# Fitting a minibinder to a Clp protease subunit

This site on the ATP-dependent Clp protease proteolytic subunit mixes hydrophobic side chains, charges and exposed backbone across loops and helices. A binder must displace water from that varied surface and offer enough packing and hydrogen bonding in return. The candidate here is a 64-residue minibinder with three helices and a C-terminal tail. All structures and effects on binding are computed, not measured.

Target sequence: MVMESKLKKPIKYWKMSKTQDNIGEISIYGEIVSEKWFDEEISATSFKDDLDDLGDVKTINLHINSPGGSVFEGIAIHNMLKMNKAKINVYVDGLAASIASVIAMSGDTIFMPENSMLMIHNPWTVAMGNSKELRKQADDLDRIAQASVKTYLSKSNGKIDEETLVKLLDEETWLSAQEAVDYGLADEVLESNKAVASLPGEFLERYKHVPNQLIKQSAPGNSINRERLIVKAKEKIDYVNNTLGGVTL

Starting binder: SEEARLRALELIEEVETAESEKLRSRAFRNLQYVYHKDLPGNVEIARTILELQKKYNIPKEVYQ

Structure prediction before any mutation:
Amino acid sequence: MVMESKLKKPIKYWKMSKTQDNIGEISIYGEIVSEKWFDEEISATSFKDDLDDLGDVKTINLHINSPGGSVFEGIAIHNMLKMNKAKINVYVDGLAASIASVIAMSGDTIFMPENSMLMIHNPWTVAMGNSKELRKQADDLDRIAQASVKTYLSKSNGKIDEETLVKLLDEETWLSAQEAVDYGLADEVLESNKAVASLPGEFLERYKHVPNQLIKQSAPGNSINRERLIVKAKEKIDYVNNTLGGVTL
Amino acid sequence: SEEARLRALELIEEVETAESEKLRSRAFRNLQYVYHKDLPGNVEIARTILELQKKYNIPKEVYQ
């Protein structure tokens, strides 16, 4: 039971502060999403406001541990960071997956602890419609994917060609720190004796090919409550199908 | 798989019974990820996703 979520502001997935040496410290931990809570908004717009409030700094240290999320939020964040005058040092504290790996490409220098990873794959959506509407959705996704490809290629500066990169994206590829450096998607592997920052296991369930070293043992969800939830969900699916003329597959 | 379908059904109920918009939005995102990963093209789940999105006024998203 999460009573506090009804009484508190949404928690931003980023934090920003400025050190005494005029260095910006930014973290992006968790899902990249937009949320509204009454009159407050967590989005790329409020990210921009916080970045502007940071003021002029010479250096930004950006720490990332994120499974990705909303493409347009992430693209906006990447562009805001890239347009900032500060030198940006990116640190992949555990995982920069999906659009979070695109945000990581805003770094002038990208550091990866040896146990950290990038994951890269194509954008996707859920869509339903006639053939014209579906073709438009596919075309829009292709344009979005091309923007990501250009971003990776620009950072790589010739260490990976477009054909190889597109294949990696199509395969949903997990890159070790050294592999990321070899492809020019990172600049330096940091030796670390500490475990890298982890993500909740439910985020790792989203992806195929998750490396074993990222997998954490999670508590089993075997409860009578689960069975009741499934029964109620089946009733809702039956209602939708019967009311909206469901199609048997 | 049948496990993926049961997980999707669980997430559908989580969307319907969520105690906050934050929890509902998270469950809804997880449902879309299960659909994308394990149930692509399942018409029943896709219709349910779209109906939930409309019912709760959840903006359409592109994920990466």

Each mutant carries one binder substitution and is compared with the working design, the best sequence so far.

## 1. Y33L

Q: Can Y33L, in helix 2, be regarded as beneficial for engaging the target?

A: No, it is predicted to be detrimental and is dropped. Leucine lies against target W124 and R206, as tyrosine does, so the contact partners alone do not explain the loss. The flat ring may cover these side chains better.

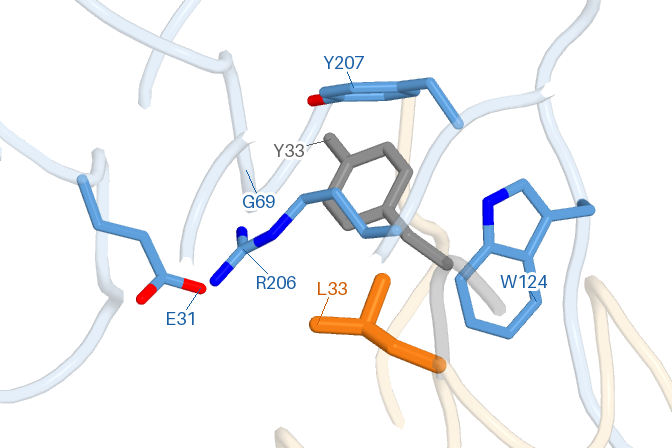
Y33L near target W124 and R206, with the old side chain gray, the new one orange and target residues blue. Here and below, any dashes link polar atoms that lie close in one sampled model; the text goes by what most predictions agree on, which may be fewer bonds.

## 2. V62R

Q: Does V62R, in the tail, improve binding, or is it a liability?

A: It is a predicted liability, so valine stays. Valine nestles against target V71 and I144 and forms a backbone hydrogen bond with V71. Arginine trades these for a backbone hydrogen bond with target T125, and neighboring tail contacts rearrange. A long, charged side chain probably fits this hydrophobic spot poorly.

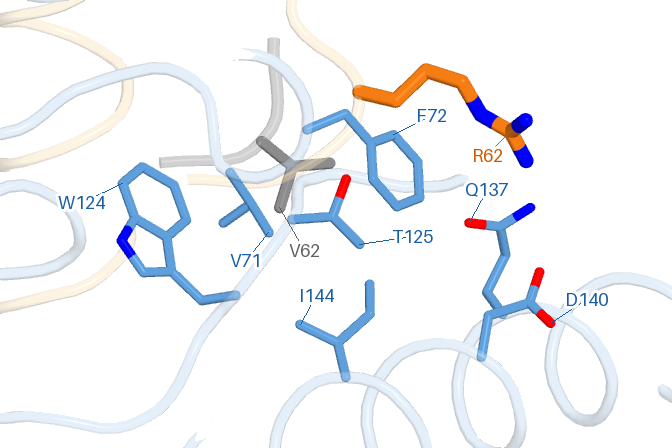
V62R with target V71, T125 and I144.

## 3. Y63E

Q: Does the tail mutant Y63E lose or gain affinity relative to the working design?

A: It loses predicted affinity and is set aside. Glutamate preserves the backbone hydrogen bond and packing with target W124 but gives up tyrosine's contact with target G69. The aromatic side chain apparently adds something beyond backbone pairing.

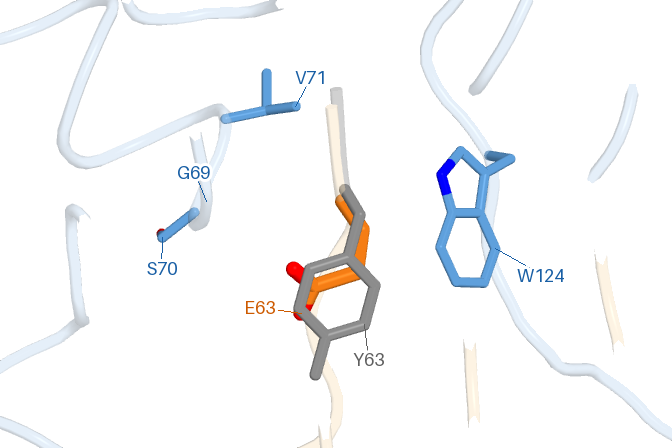
Y63E beside target G69 and W124.

## 4. Y33I

Q: Would Y33I, in helix 2, disrupt binding to the target?

A: Yes, modelled binding weakens, and tyrosine remains. Isoleucine still meets target W124 and R206, although binder N30 loses its hydrogen bond to R206. Together with Y33L, this suggests that hydrophobicity alone is insufficient here.

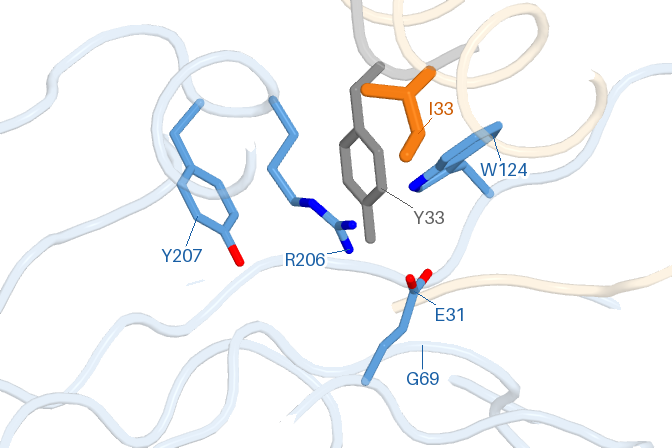
Y33I with target W124, R206 and Y207.

## 5. K37N

Q: Is K37N, in helix 2, beneficial for engaging the target?

A: No, it is predicted to be inconsequential and is not adopted. Lysine hydrogen-bonds to the backbone of target E205 and Y207 and rests against Y207 and K208. Asparagine keeps the K208 contact and bonds to the target R206 backbone instead, which may compensate.

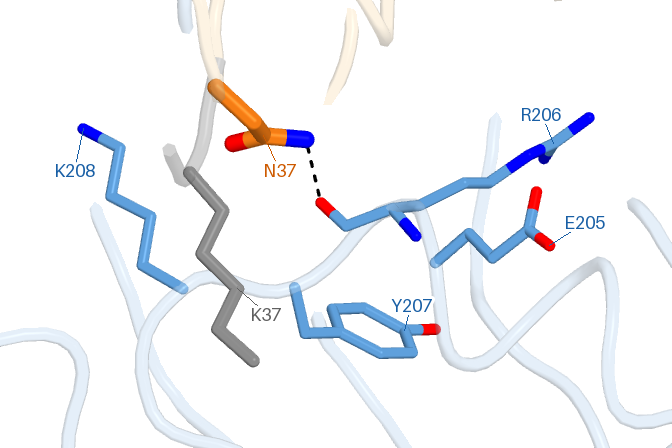
K37N alongside target E205, R206, Y207 and K208.

## 6. K60E

Q: Does K60E, in the tail, help binding, or is it a liability?

A: Neither; the prediction is neutral, and lysine stays. Lysine touches target T125 and hydrogen-bonds to Q137, whereas glutamate finds no lasting partner. The original contacts seem to contribute little, perhaps because water competes well for such polar groups.

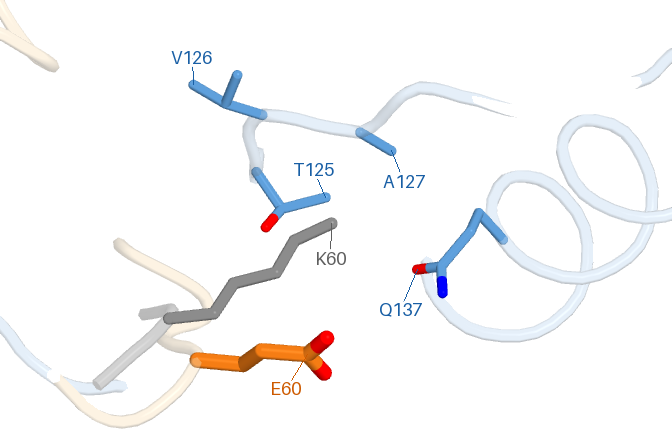
K60E near target T125 and Q137.

## 7. V62L

Q: Could you tell me whether the tail mutant V62L loses or gains affinity?

A: It loses computed affinity and is discarded. Leucine retains valine's packing and backbone bond with target V71, but contacts target F72 and T125 in place of I144. Both leucine and arginine lose I144, suggesting that valine's compact, beta-branched shape matters.

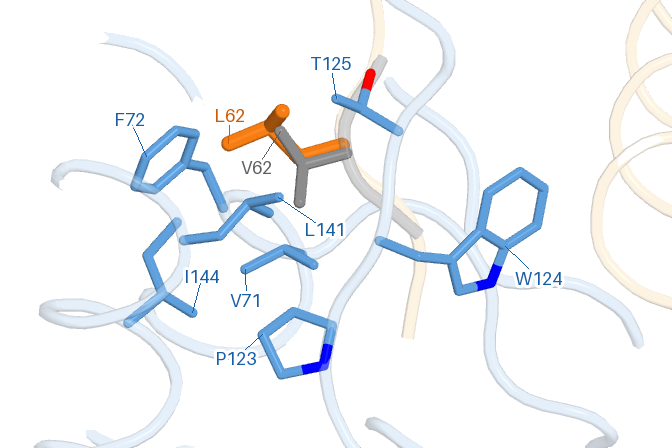
V62L among target V71, F72, T125 and I144.

## 8. Q32W

Q: Would Q32W, in helix 2, disrupt binding?

A: Yes, binding is predicted to be severely disrupted, so glutamine stays. Glutamine sits against target W124 and V126. With tryptophan, the binder cannot be placed reliably, leaving its new contacts unknown. Crowding by the bulky indole is a plausible cause.

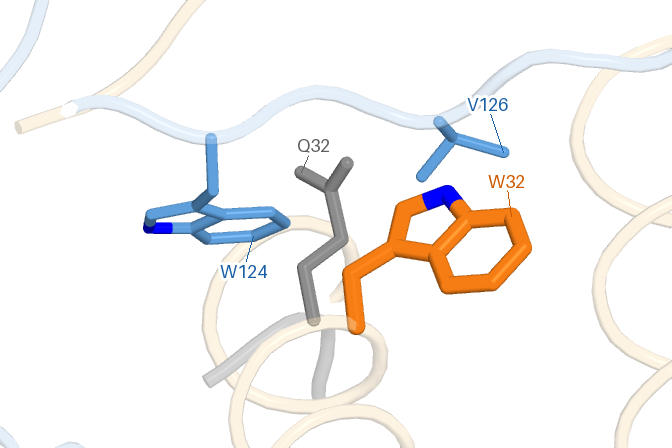
Q32W with target W124 and V126.

## 9. H36Q

Q: Can H36Q, in helix 2, be regarded as beneficial?

A: No, its computed effect is inconsequential, and histidine is retained. Either side chain leans on target W124, so this contact does not appear to require a ring.

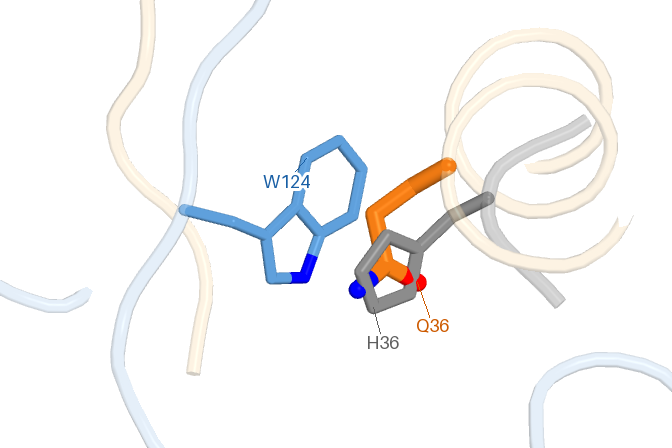
H36Q beside target W124.

## 10. Q64M

Q: Does Q64M, at the tail's tip, improve binding, or is it a liability?

A: It improves predicted binding and joins the working design. Methionine keeps the backbone hydrogen bonds with target G69 and I99 and the packing against S98, I99 and P123. It gives up glutamine's hydrogen bonds to target S148 and the H121 backbone, but packs against those residues and also reaches V71, V102 and Y152. A flexible, nonpolar side chain probably suits this largely hydrophobic pocket while avoiding the cost of stripping water from an amide.

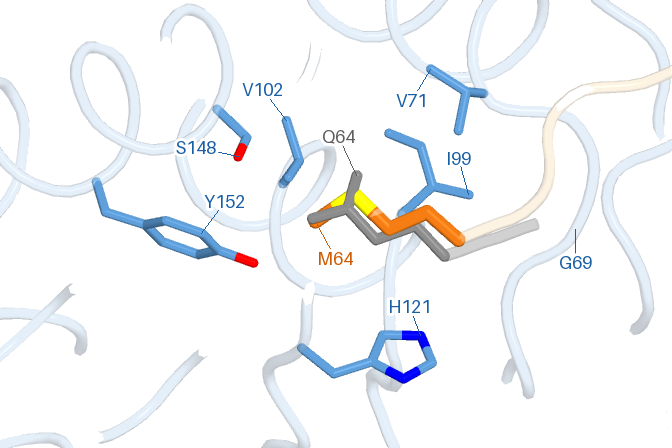
Q64M among target V71, I99, V102, H121, S148 and Y152.

## 11. L23Y

Q: Does L23Y, in helix 2, lose or gain affinity relative to the working design, which now carries M64?

A: It gains predicted affinity and is carried forward. Leucine only grazes target F38, whereas tyrosine settles against it. The longer, aromatic side chain likely offers more surface to this loop's phenyl ring.

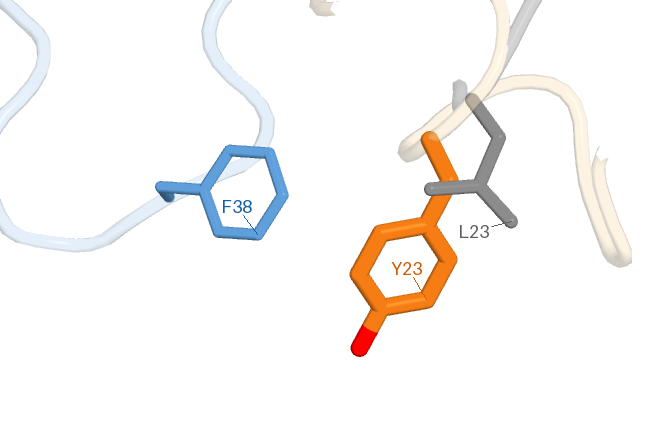
L23Y next to target F38.

## 12. E21P

Q: Would E21P, early in helix 2, disrupt binding?

A: Yes, binding is expected to suffer, and glutamate stays. Proline removes a negative charge close to target E35, but only brushes target W37, against which glutamate packs. Binder K22, Y23 and R26 also lose contact with target F38. Proline may shift the start of the helix, costing more than charge relief and new salt bridges elsewhere return.

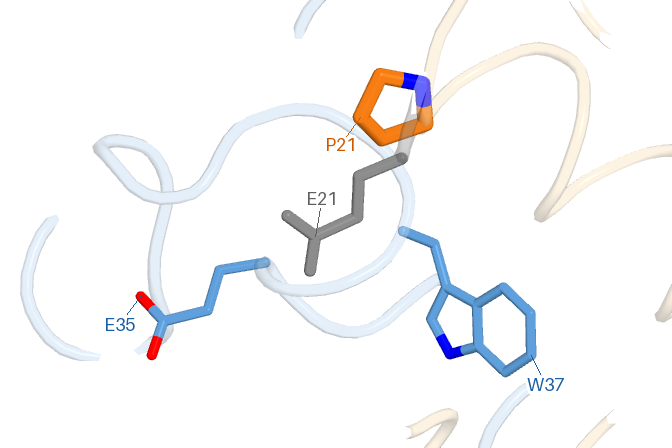
E21P near target E35 and W37.

## 13. Y33H

Q: Is Y33H, in helix 2, beneficial for engaging the target?

A: No, it is computed to be detrimental and is dropped. Histidine maintains tyrosine's contacts with target W124 and R206 and even adds a hydrogen bond to R206, so the contacts do not explain the decline. With leucine and isoleucine also faring worse, tyrosine's larger ring or its hydroxyl may be what counts.

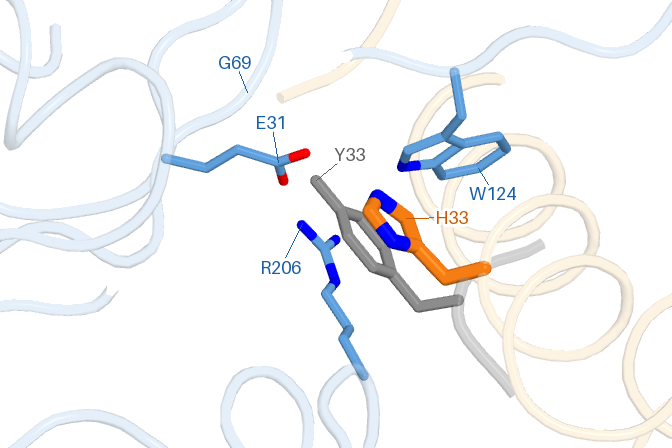
Y33H with target E31, G69, W124 and R206.

## 14. N30E

Q: Does N30E, in helix 2, improve binding, or is it a liability?

A: Neither; it is modelled as neutral, so asparagine remains. Its hydrogen bond to target R206 becomes a salt bridge with glutamate. The cost of desolvating the charges may cancel their added attraction.

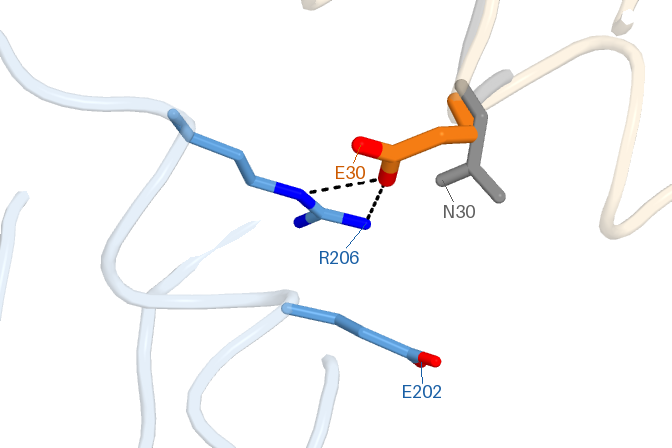
N30E near target E202 and R206.

## 15. L6F

Q: Does the helix 1 mutant L6F lose or gain affinity?

A: Neither gain nor loss is predicted, and leucine stays. Leucine contacts target I230, while phenylalanine meets A233, I237 and L249 instead. One hydrophobic arrangement seems to replace another of similar value.

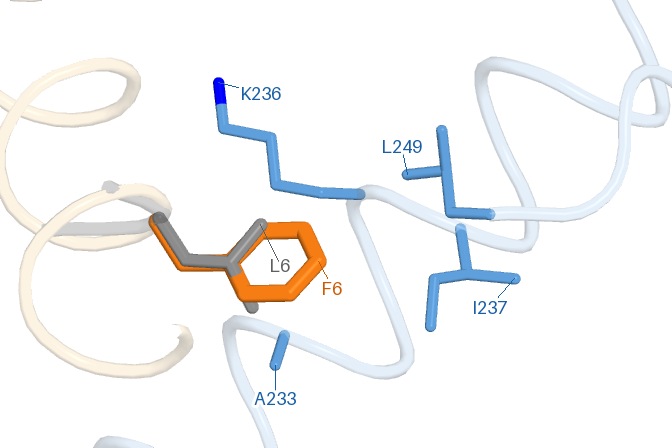
L6F, with the old binder laid onto the new pose, near target A233, K236, I237 and L249.

## The resulting design

The best design overall combines Q64M and L23Y and is predicted to bind far better than the starting sequence.

Final binder: SEEARLRALELIEEVETAESEKYRSRAFRNLQYVYHKDLPGNVEIARTILELQKKYNIPKEVYM

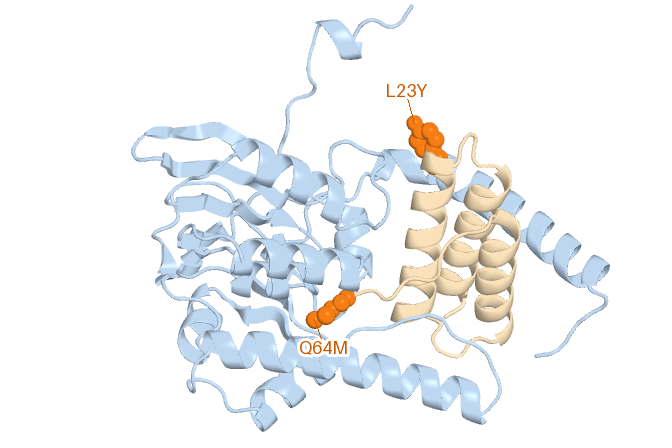
The whole final complex, with the target pale blue, the binder pale orange and the side chains introduced by L23Y and Q64M as orange spheres.

## What this target wants from a binder

The predictions favor a tail that pairs its backbone with target G69, V71, I99 and W124 while presenting well-fitted side chains. That means compact valine at binder position 62, aromatic tyrosine at 63, and nonpolar methionine at 64 for the pocket around target I99 and Y152.

Along helix 2, they favor tyrosine at position 23 against target F38, and tyrosine at 33 against target W124 and R206. Binder positions 6, 30, 36, 37 and 60 look more permissive, although each is sampled with only one alternative.

The predictions argue against tryptophan at binder position 32, proline at 21, glutamate at 63, longer side chains at 62 and smaller ones at 33. Overall, they reward closely matched nonpolar and aromatic packing more than an added hydrogen bond or salt bridge.